A nanobody against small, acid-soluble spore protein I

The target was small, acid-soluble spore protein I from Bacillaceae.

Target sequence: MNFNLRQAVLNNVTGSSQQQLEQTIVDAIQRNEEKMLPGLGVLFEVFWQHAEEQEKQHMLQTLETGLKQ

Starting nanobody, numbered sequentially along the chain: EVQLVESGGGLVQPGGSLRLSCAASGFTSILAQLGWFRQAPGQEREFVALIDRKDGSTDYSDSARGRFTISRDNAKNTVYLQMNSLKPEDTGVYFCAAGNVLLVDFRKDVSYWGQGTQVTVSS

Folding the sequences together gives this model.
Amino acid sequence: MNFNLRQAVLNNVTGSSQQQLEQTIVDAIQRNEEKMLPGLGVLFEVFWQHAEEQEKQHMLQTLETGLKQ
Amino acid sequence: EVQLVESGGGLVQPGGSLRLSCAASGFTSILAQLGWFRQAPGQEREFVALIDRKDGSTDYSDSARGRFTISRDNAKNTVYLQMNSLKPEDTGVYFCAAGNVLLVDFRKDVSYWGQGTQVTVSS
């Protein structure tokens, strides 16, 4: 099993403040490059693994709304 | 936004030395690695050296190892490339490059590029 990408992203971001995380996410989205997507996925995985159920449900509602045309 | 500005390029004779500098500005806390690529005329950009901003570990291309040294000054958000024993084949435009913390393979994926500084090694 290959863990290089997930662990490498985690090593880079460990200890980030909320402000640093916001800057990272905003930069990744604004650059609009597909190579940034796996790293954003790692951050989403961390959120999902640590969030309480209400936080997950709010996020899902937001995603459902954003995916409607 | 992150900006990278190189300096220190120039003309030198074979066997000479140059020290390149790259100053990073903007949201530099989102950067994991900084380093250098170079491009000779008619060639693709090639990796030269990198340094990790967090742990200071370094890596070099085969052509750079033993002759070039990358270093950092985190207080100034600056990295340096000391180039010794320069050869004509080192001639090219040297680009500072940086990777976002979400990118993990600096040799393959770079988020930011500087404008480049010319290095010419000629008699």
């Amino acid at each position: 099993m290959n863990f290089n990408l997930r662990q490498a992203v985690l090593n880079n971001v460990t200890g980030s403040s909320q402000q640093q995380l916001e800057q990272t996410i905003v930069d990744a989205i604004q650059r609009n490059e597909e190579k940034m997507l796996p790293g954003l996925g790692v951050l989403f995985e961390v959120f999902w693994q640590h969030a309480e159920e209400q936080e997950k449900q709010h996020m899902l509602q937001t995603l459902e709304t954003g995916l409607k045309q | 936004e992150v900006q990278l500005v190189e300096s220190g390029g120039g003309l030198v004779q074979p066997g000479g030395s140059l020290r390149l500098s790259c100053a990073a500005s903007g949201f530099t806390s989102i950067l994991a690695q900084l380093g250098w690529f170079r491009q000779a005329p008619g060639q693709e950009r090639e990796f030269v050296a990198l340094i990790d901003r967090k742990d200071g570990s370094t890596d070099y291309s085969d052509s750079a190892r033993g002759r070039f040294t990358i270093s950092r000054d985190n207080a100034k958000n600056t990295v340096y490339l000391q180039m010794n024993s320069l050869k004509p084949e080192d001639t090219g435009v040297y680009f500072c490059a940086a990777g976002n913390v979400l990118l993990v393979d600096f040799r393959k994926d770079v988020s930011y590029w500087g404008q480049g500084t010319q290095v010419t090694v000629s008699s």

All structures and effects on binding described here came from computation, and none was measured.

The first candidate had phenylalanine in place of Leu103, a residue in the binder's CDR3 loop that rested against the target's Lys35 and Met36. It was predicted to bind worse than the starting design, which remained the reference, the best design so far. The phenylalanine could not be placed reliably, so poor accommodation of its ring was only a possible explanation.

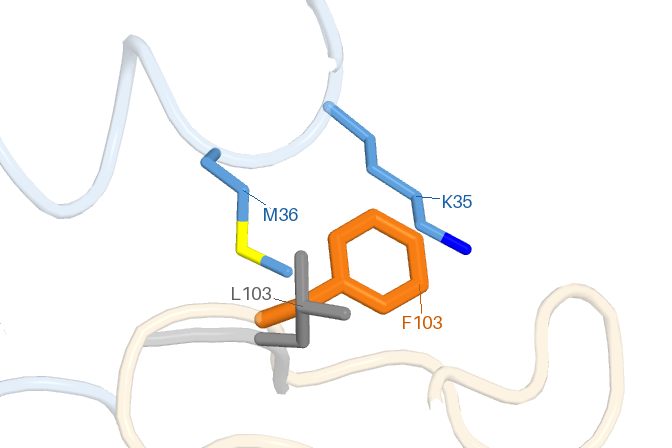
Phenylalanine in place of Leu103 near Lys35 and Met36, with the old side chain gray, the new one orange and the target's residues blue. In every panel, a dashed line is a polar contact in that particular model; the discussion ignores those that don't recur across predictions.

The second candidate put valine in place of the same Leu103, beside the target's Lys35 and Met36. The mutation was predicted to be harmless but brought no gain and was not kept. Valine retained both contacts, suggesting that a smaller aliphatic group sufficed in this setting.

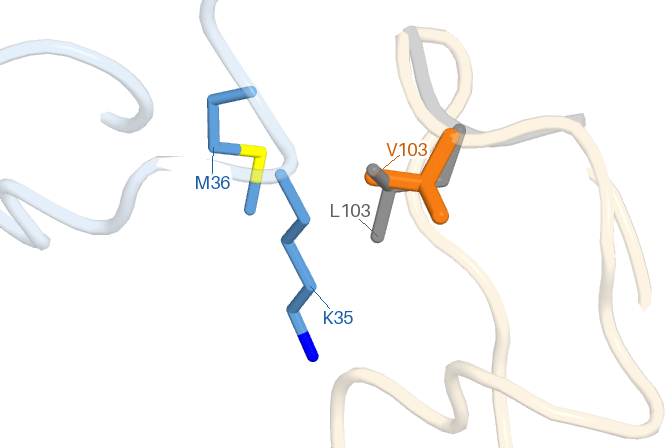
Valine in place of Leu103, with the target's Lys35 and Met36.

Next came arginine in place of Asn100 and methionine in place of Leu103, both in CDR3. The asparagine had hydrogen-bonded to the target's Asp27 and touched Met36, while the leucine had met Lys35 and Met36. The pair came out behind in the prediction. Neither new residue had a dependable modelled position, and the loss could not be assigned to either.

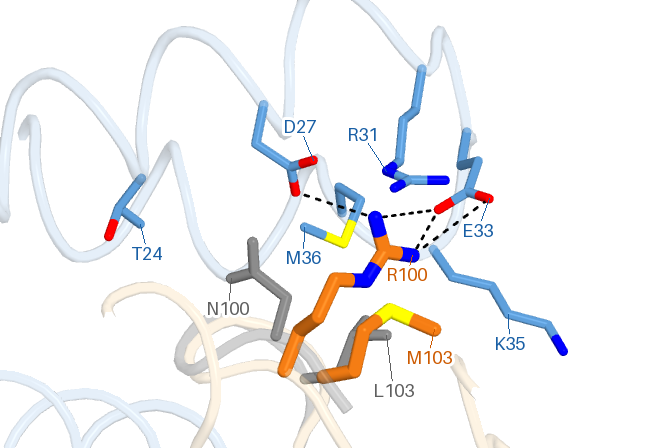
Arginine in place of Asn100 and methionine in place of Leu103, with target residues including Asp27, Lys35 and Met36.

The fourth candidate combined serine in place of Asn100, the partner of the target's Asp27 and Met36, with leucine in place of Ser111, a CDR3 residue with a backbone hydrogen bond to the target's Arg31. Predicted binding was about unchanged, and the reference stood. Ser100 lacked the bond to Asp27 and only grazed the target, whereas Leu111 kept the backbone bond and lay against the target's Arg31, Glu33 and Met36. A loss at one position may have offset a gain at the other, although neighboring contacts also shifted.

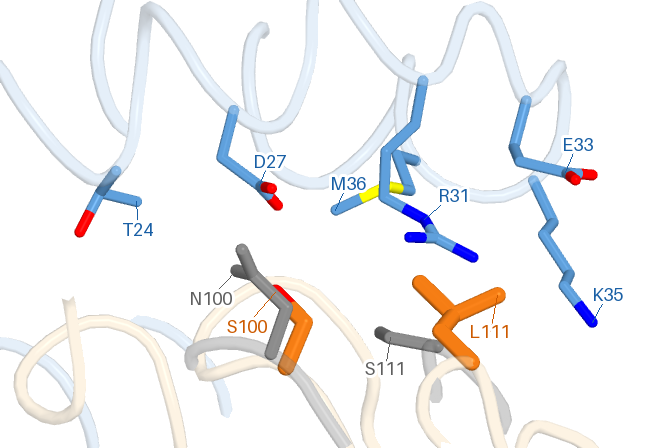
Serine in place of Asn100 and leucine in place of Ser111, with target residues including Asp27, Arg31, Glu33 and Met36.

Histidine was then tried alone in place of Asn100, again facing the target's Asp27 and Met36. This candidate was expected to be a stronger binder and became the reference. His100 preserved both interactions, while the binder's Val110 lost a backbone hydrogen bond to the target's Lys35. The contacts alone did not explain the gain, but the imidazole ring may have filled the space better while still donating a hydrogen bond to the carboxylate.

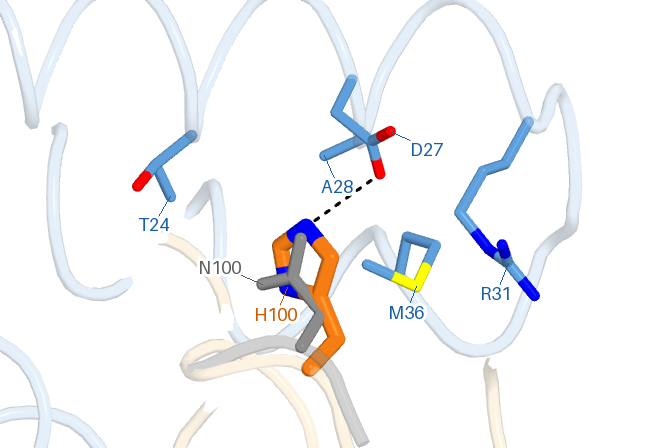
Histidine in place of Asn100, with target residues including Thr24, Asp27 and Met36.

The sixth candidate carried tryptophan in place of Tyr112, a CDR3 residue hydrogen-bonded to the target's Asp27. The mutation was predicted to boost binding and joined His100 in the reference. Trp112 gave up that bond and settled against the target's Arg31. A broad indole ring suits the flat guanidinium group and long stem of arginine, which may have outweighed the lost bond.

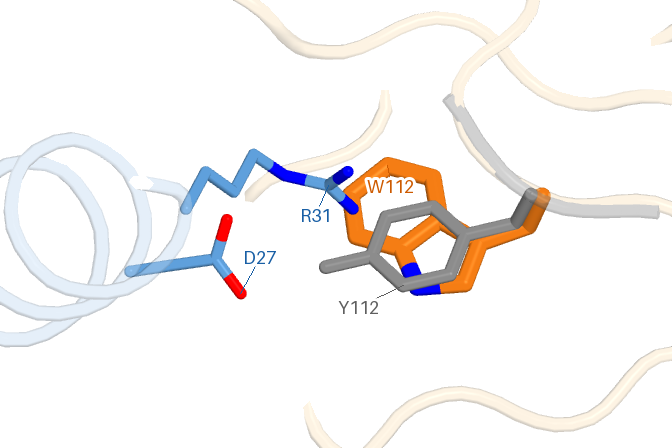
Tryptophan in place of Tyr112, with the target's Asp27 and Arg31.

In CDR2, serine was put in place of Asp55, which had no lasting contact with the target. The candidate came out level in the prediction and was not adopted. Serine made no stable contact either, so the charge at this position probably mattered little.

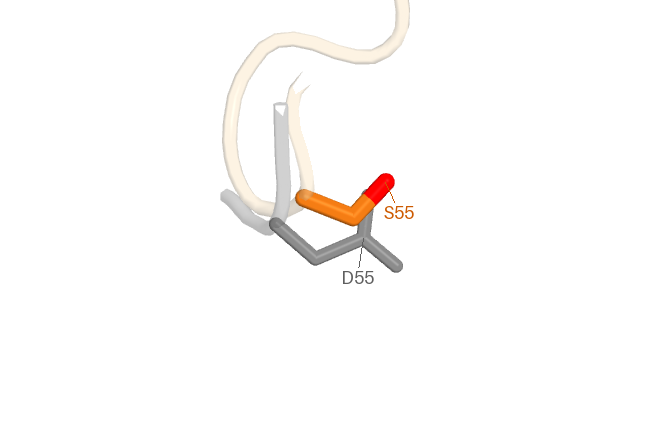
Serine in place of the binder's Asp55.

The eighth candidate had glycine in place of Asp105, a CDR3 residue without a steady partner on the target, and tyrosine in place of Trp112, which had leaned on the target's Arg31. Together they were predicted to diminish binding. Gly105 remained unengaged, and Tyr112 exchanged the Arg31 contact for its former bond to Asp27. The result agreed with the earlier preference for tryptophan, although glycine might also have loosened the loop.

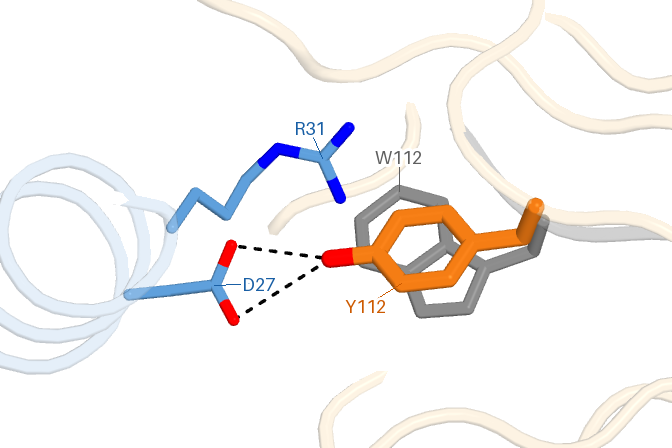
Tyrosine in place of Trp112, with the target's Asp27 and Arg31.

In CDR1, tyrosine was introduced in place of Gln33, which only brushed the target's Asn12. This candidate was expected to be a weaker binder. The tyrosine made equally scant contact, and the binder's His100 newly touched the target's Thr24. Neither observation accounted for the decline.

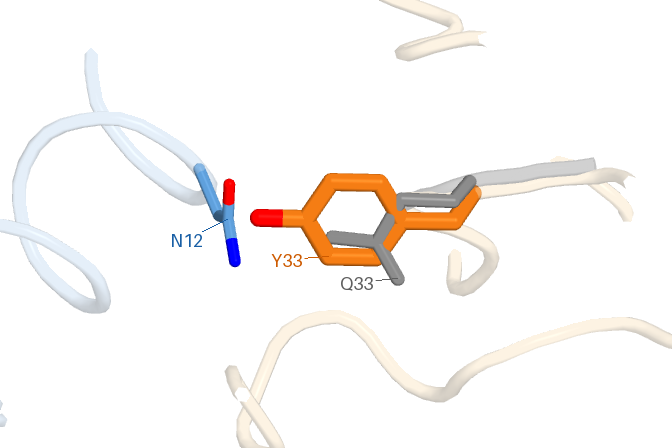
Tyrosine in place of Gln33, with the target's Asn12.

Two CDR1 mutations followed, serine in place of Phe27 and valine in place of Ile30. The phenylalanine had rested on the target's Gln23, and the isoleucine had spanned Gln23, Thr24 and Asp27 along a helix. In the prediction, the candidate came out behind. Ser27 hardly reached Gln23, and Val30 touched that residue alone. The smaller side chains probably covered too little of the helix, though their separate effects were unresolved.

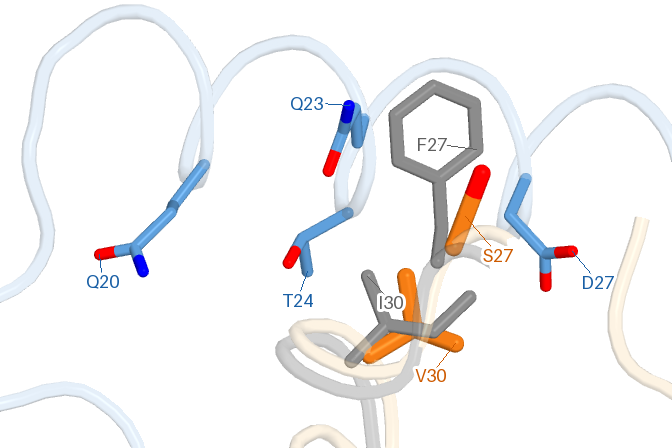
Serine in place of Phe27 and valine in place of Ile30, with the target's Gln20, Gln23, Thr24 and Asp27.

The eleventh candidate put serine in place of His100, which had bonded to the target's Asp27 and lain against Met36. It was predicted to bind far worse. Serine kept the Met36 contact but lost the hydrogen bond, and a new contact between the binder's Trp112 and the target's Asp27 did not compensate. Its side chain was probably too short to reach the carboxylate.

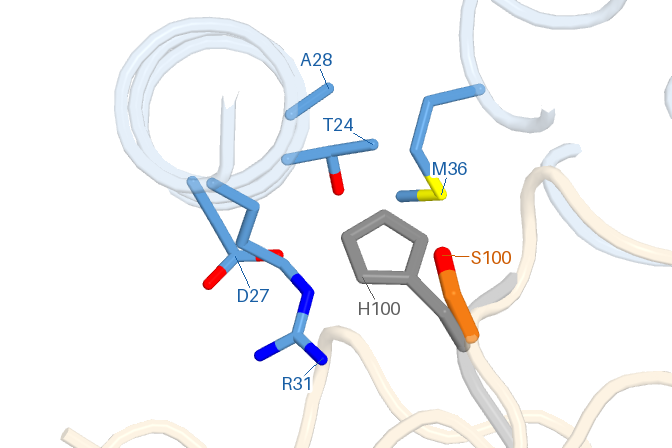
Serine in place of His100, with target residues including Asp27 and Met36.

The next candidate paired glutamine in place of Ser29, a CDR1 residue touching the target's Gln20, with leucine in place of Gly99, a CDR3 residue with no persistent target contact. It came out ahead in the prediction, and both mutations entered the reference. Gln29 kept the contact with Gln20 and added a hydrogen bond to it, while Leu99 found no steady partner. Nearby, the binder's His100 gained packing against the target's Thr24 and Asp27, and Leu103 formed a backbone hydrogen bond to the target's Asn12. The reach of glutamine's amide may have helped, and leucine may have braced CDR3, but neither mutation was tested alone.

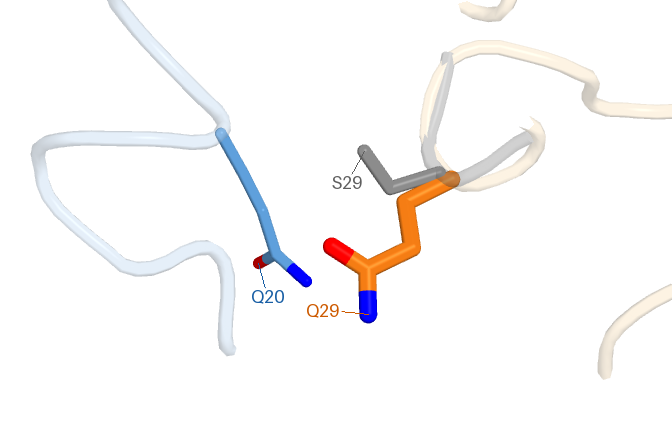
Glutamine in place of Ser29, with the target's Gln20.

Valine was then put in place of Ala32, a CDR1 residue that by now only skimmed the target's Asn12. The mutation was predicted to be harmless, without benefit, and was left out. Valine made fuller contact with Asn12, but extra hydrocarbon against a polar amide apparently offered little.

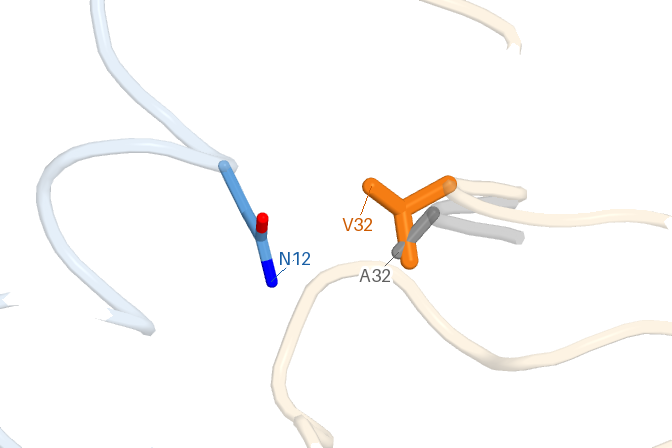
Valine in place of Ala32, with the target's Asn12.

The fourteenth candidate had leucine in place of Ala32, at the same glancing contact with the target's Asn12. This mutation was predicted to be harmful. Leucine lay against Asn12 and the binder's Trp112 reached the target's Asp27, but Gln29 lost its hydrogen bond to the target's Gln20. A side chain larger than valine may have displaced CDR1.

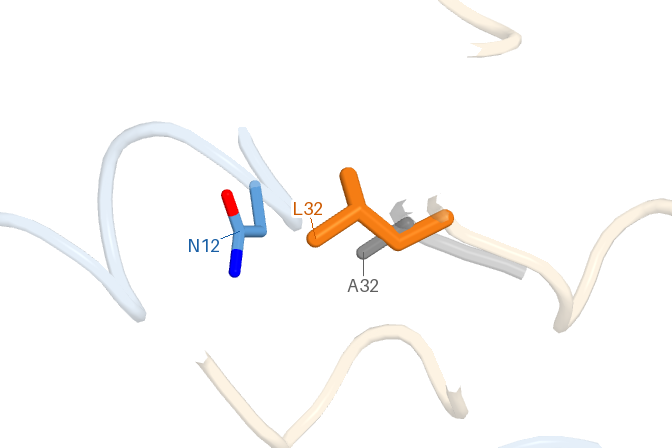
Leucine in place of Ala32, with the target's Asn12.

Another candidate combined glutamine in place of Ala32 with valine in place of Leu103. The alanine had grazed the target's Asn12, while the leucine had bonded to Asn12 through the backbone and touched Lys35 and Met36. The pair was predicted to diminish binding greatly. Gln32 touched and hydrogen-bonded to Asn12, but Val103 kept only the Met36 contact, and the binder's Val101 lost its packing against Asn12. New backbone bonds from the binder's Asp109 and Val110 to the target's Lys35 did not make up the difference. Since Val103 had been tolerated earlier, glutamine may have disturbed the hold of CDR3 on Asn12, but the reference had since changed and either mutation could have contributed.

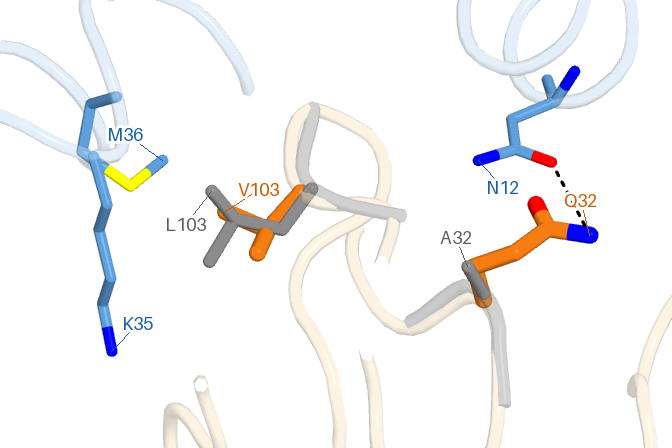
Glutamine in place of Ala32 and valine in place of Leu103, with the target's Asn12, Lys35 and Met36.

The sixteenth candidate again had serine in place of His100, which now contacted the target's Thr24, Asp27 and Met36 and hydrogen-bonded to Asp27. It was predicted to bind worse than the reference. Serine retained only a faint contact with Met36, although the binder's Trp112 again met Asp27. The loss of the ring's packing and hydrogen bond was the likely cause.

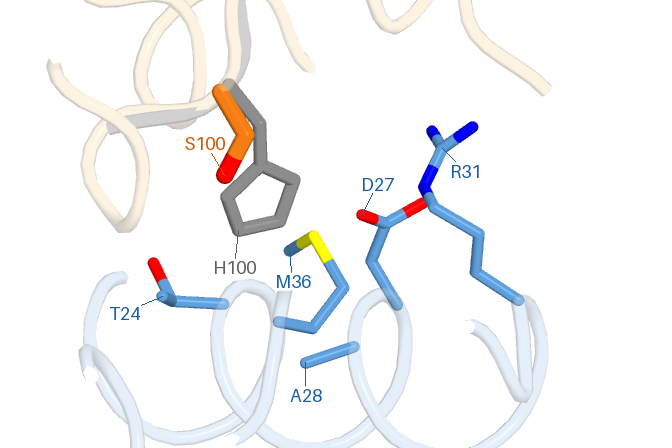
Serine in place of His100, with target residues including Thr24, Asp27 and Met36.

The best design overall was the twelfth candidate, which differed from the start by Gln29, Leu99, His100 and Trp112. It was predicted to bind far better than the starting nanobody, and its interface was modelled with confidence.

Final sequence: EVQLVESGGGLVQPGGSLRLSCAASGFTQILAQLGWFRQAPGQEREFVALIDRKDGSTDYSDSARGRFTISRDNAKNTVYLQMNSLKPEDTGVYFCAALHVLLVDFRKDVSWWGQGTQVTVSS

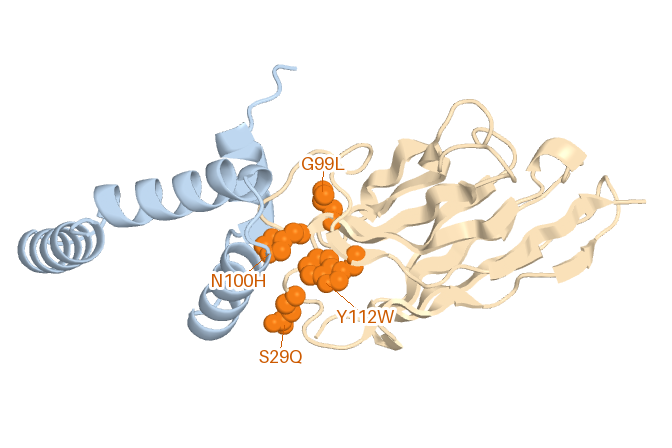
The final complex, with the target pale blue, the binder pale orange and the side chains that differ from the start as orange spheres.

The predictions favored a binder that met this largely helical site with an aliphatic stretch of CDR3. Val101 lay against the target's Asn12, Val13 and Thr24; Leu102 against Thr24, Gly39, Leu40 and Leu43; Leu103 against Lys35 and Met36; and Val104 against Leu5 and Ala8. Only position 103 of these was varied. Backbone hydrogen bonds tied the loop to the target's Asn12 and Arg31, while Lys54 in CDR2 bonded to the target backbone at Asn11 and Thr14. The clearest preferences were for histidine at binder position 100, offering both a ring and a hydrogen bond to Asp27, and for tryptophan at 112, offering a broad aromatic surface to Arg31. The predictions also favored keeping the bulky hydrophobic pair Phe27 and Ile30 and adding Gln29 together with Leu99. They argued against serine in place of His100, phenylalanine at 103, tyrosine at 33 and leucine at 32, where alanine or valine sufficed, and strongly against combining Gln32 with Val103.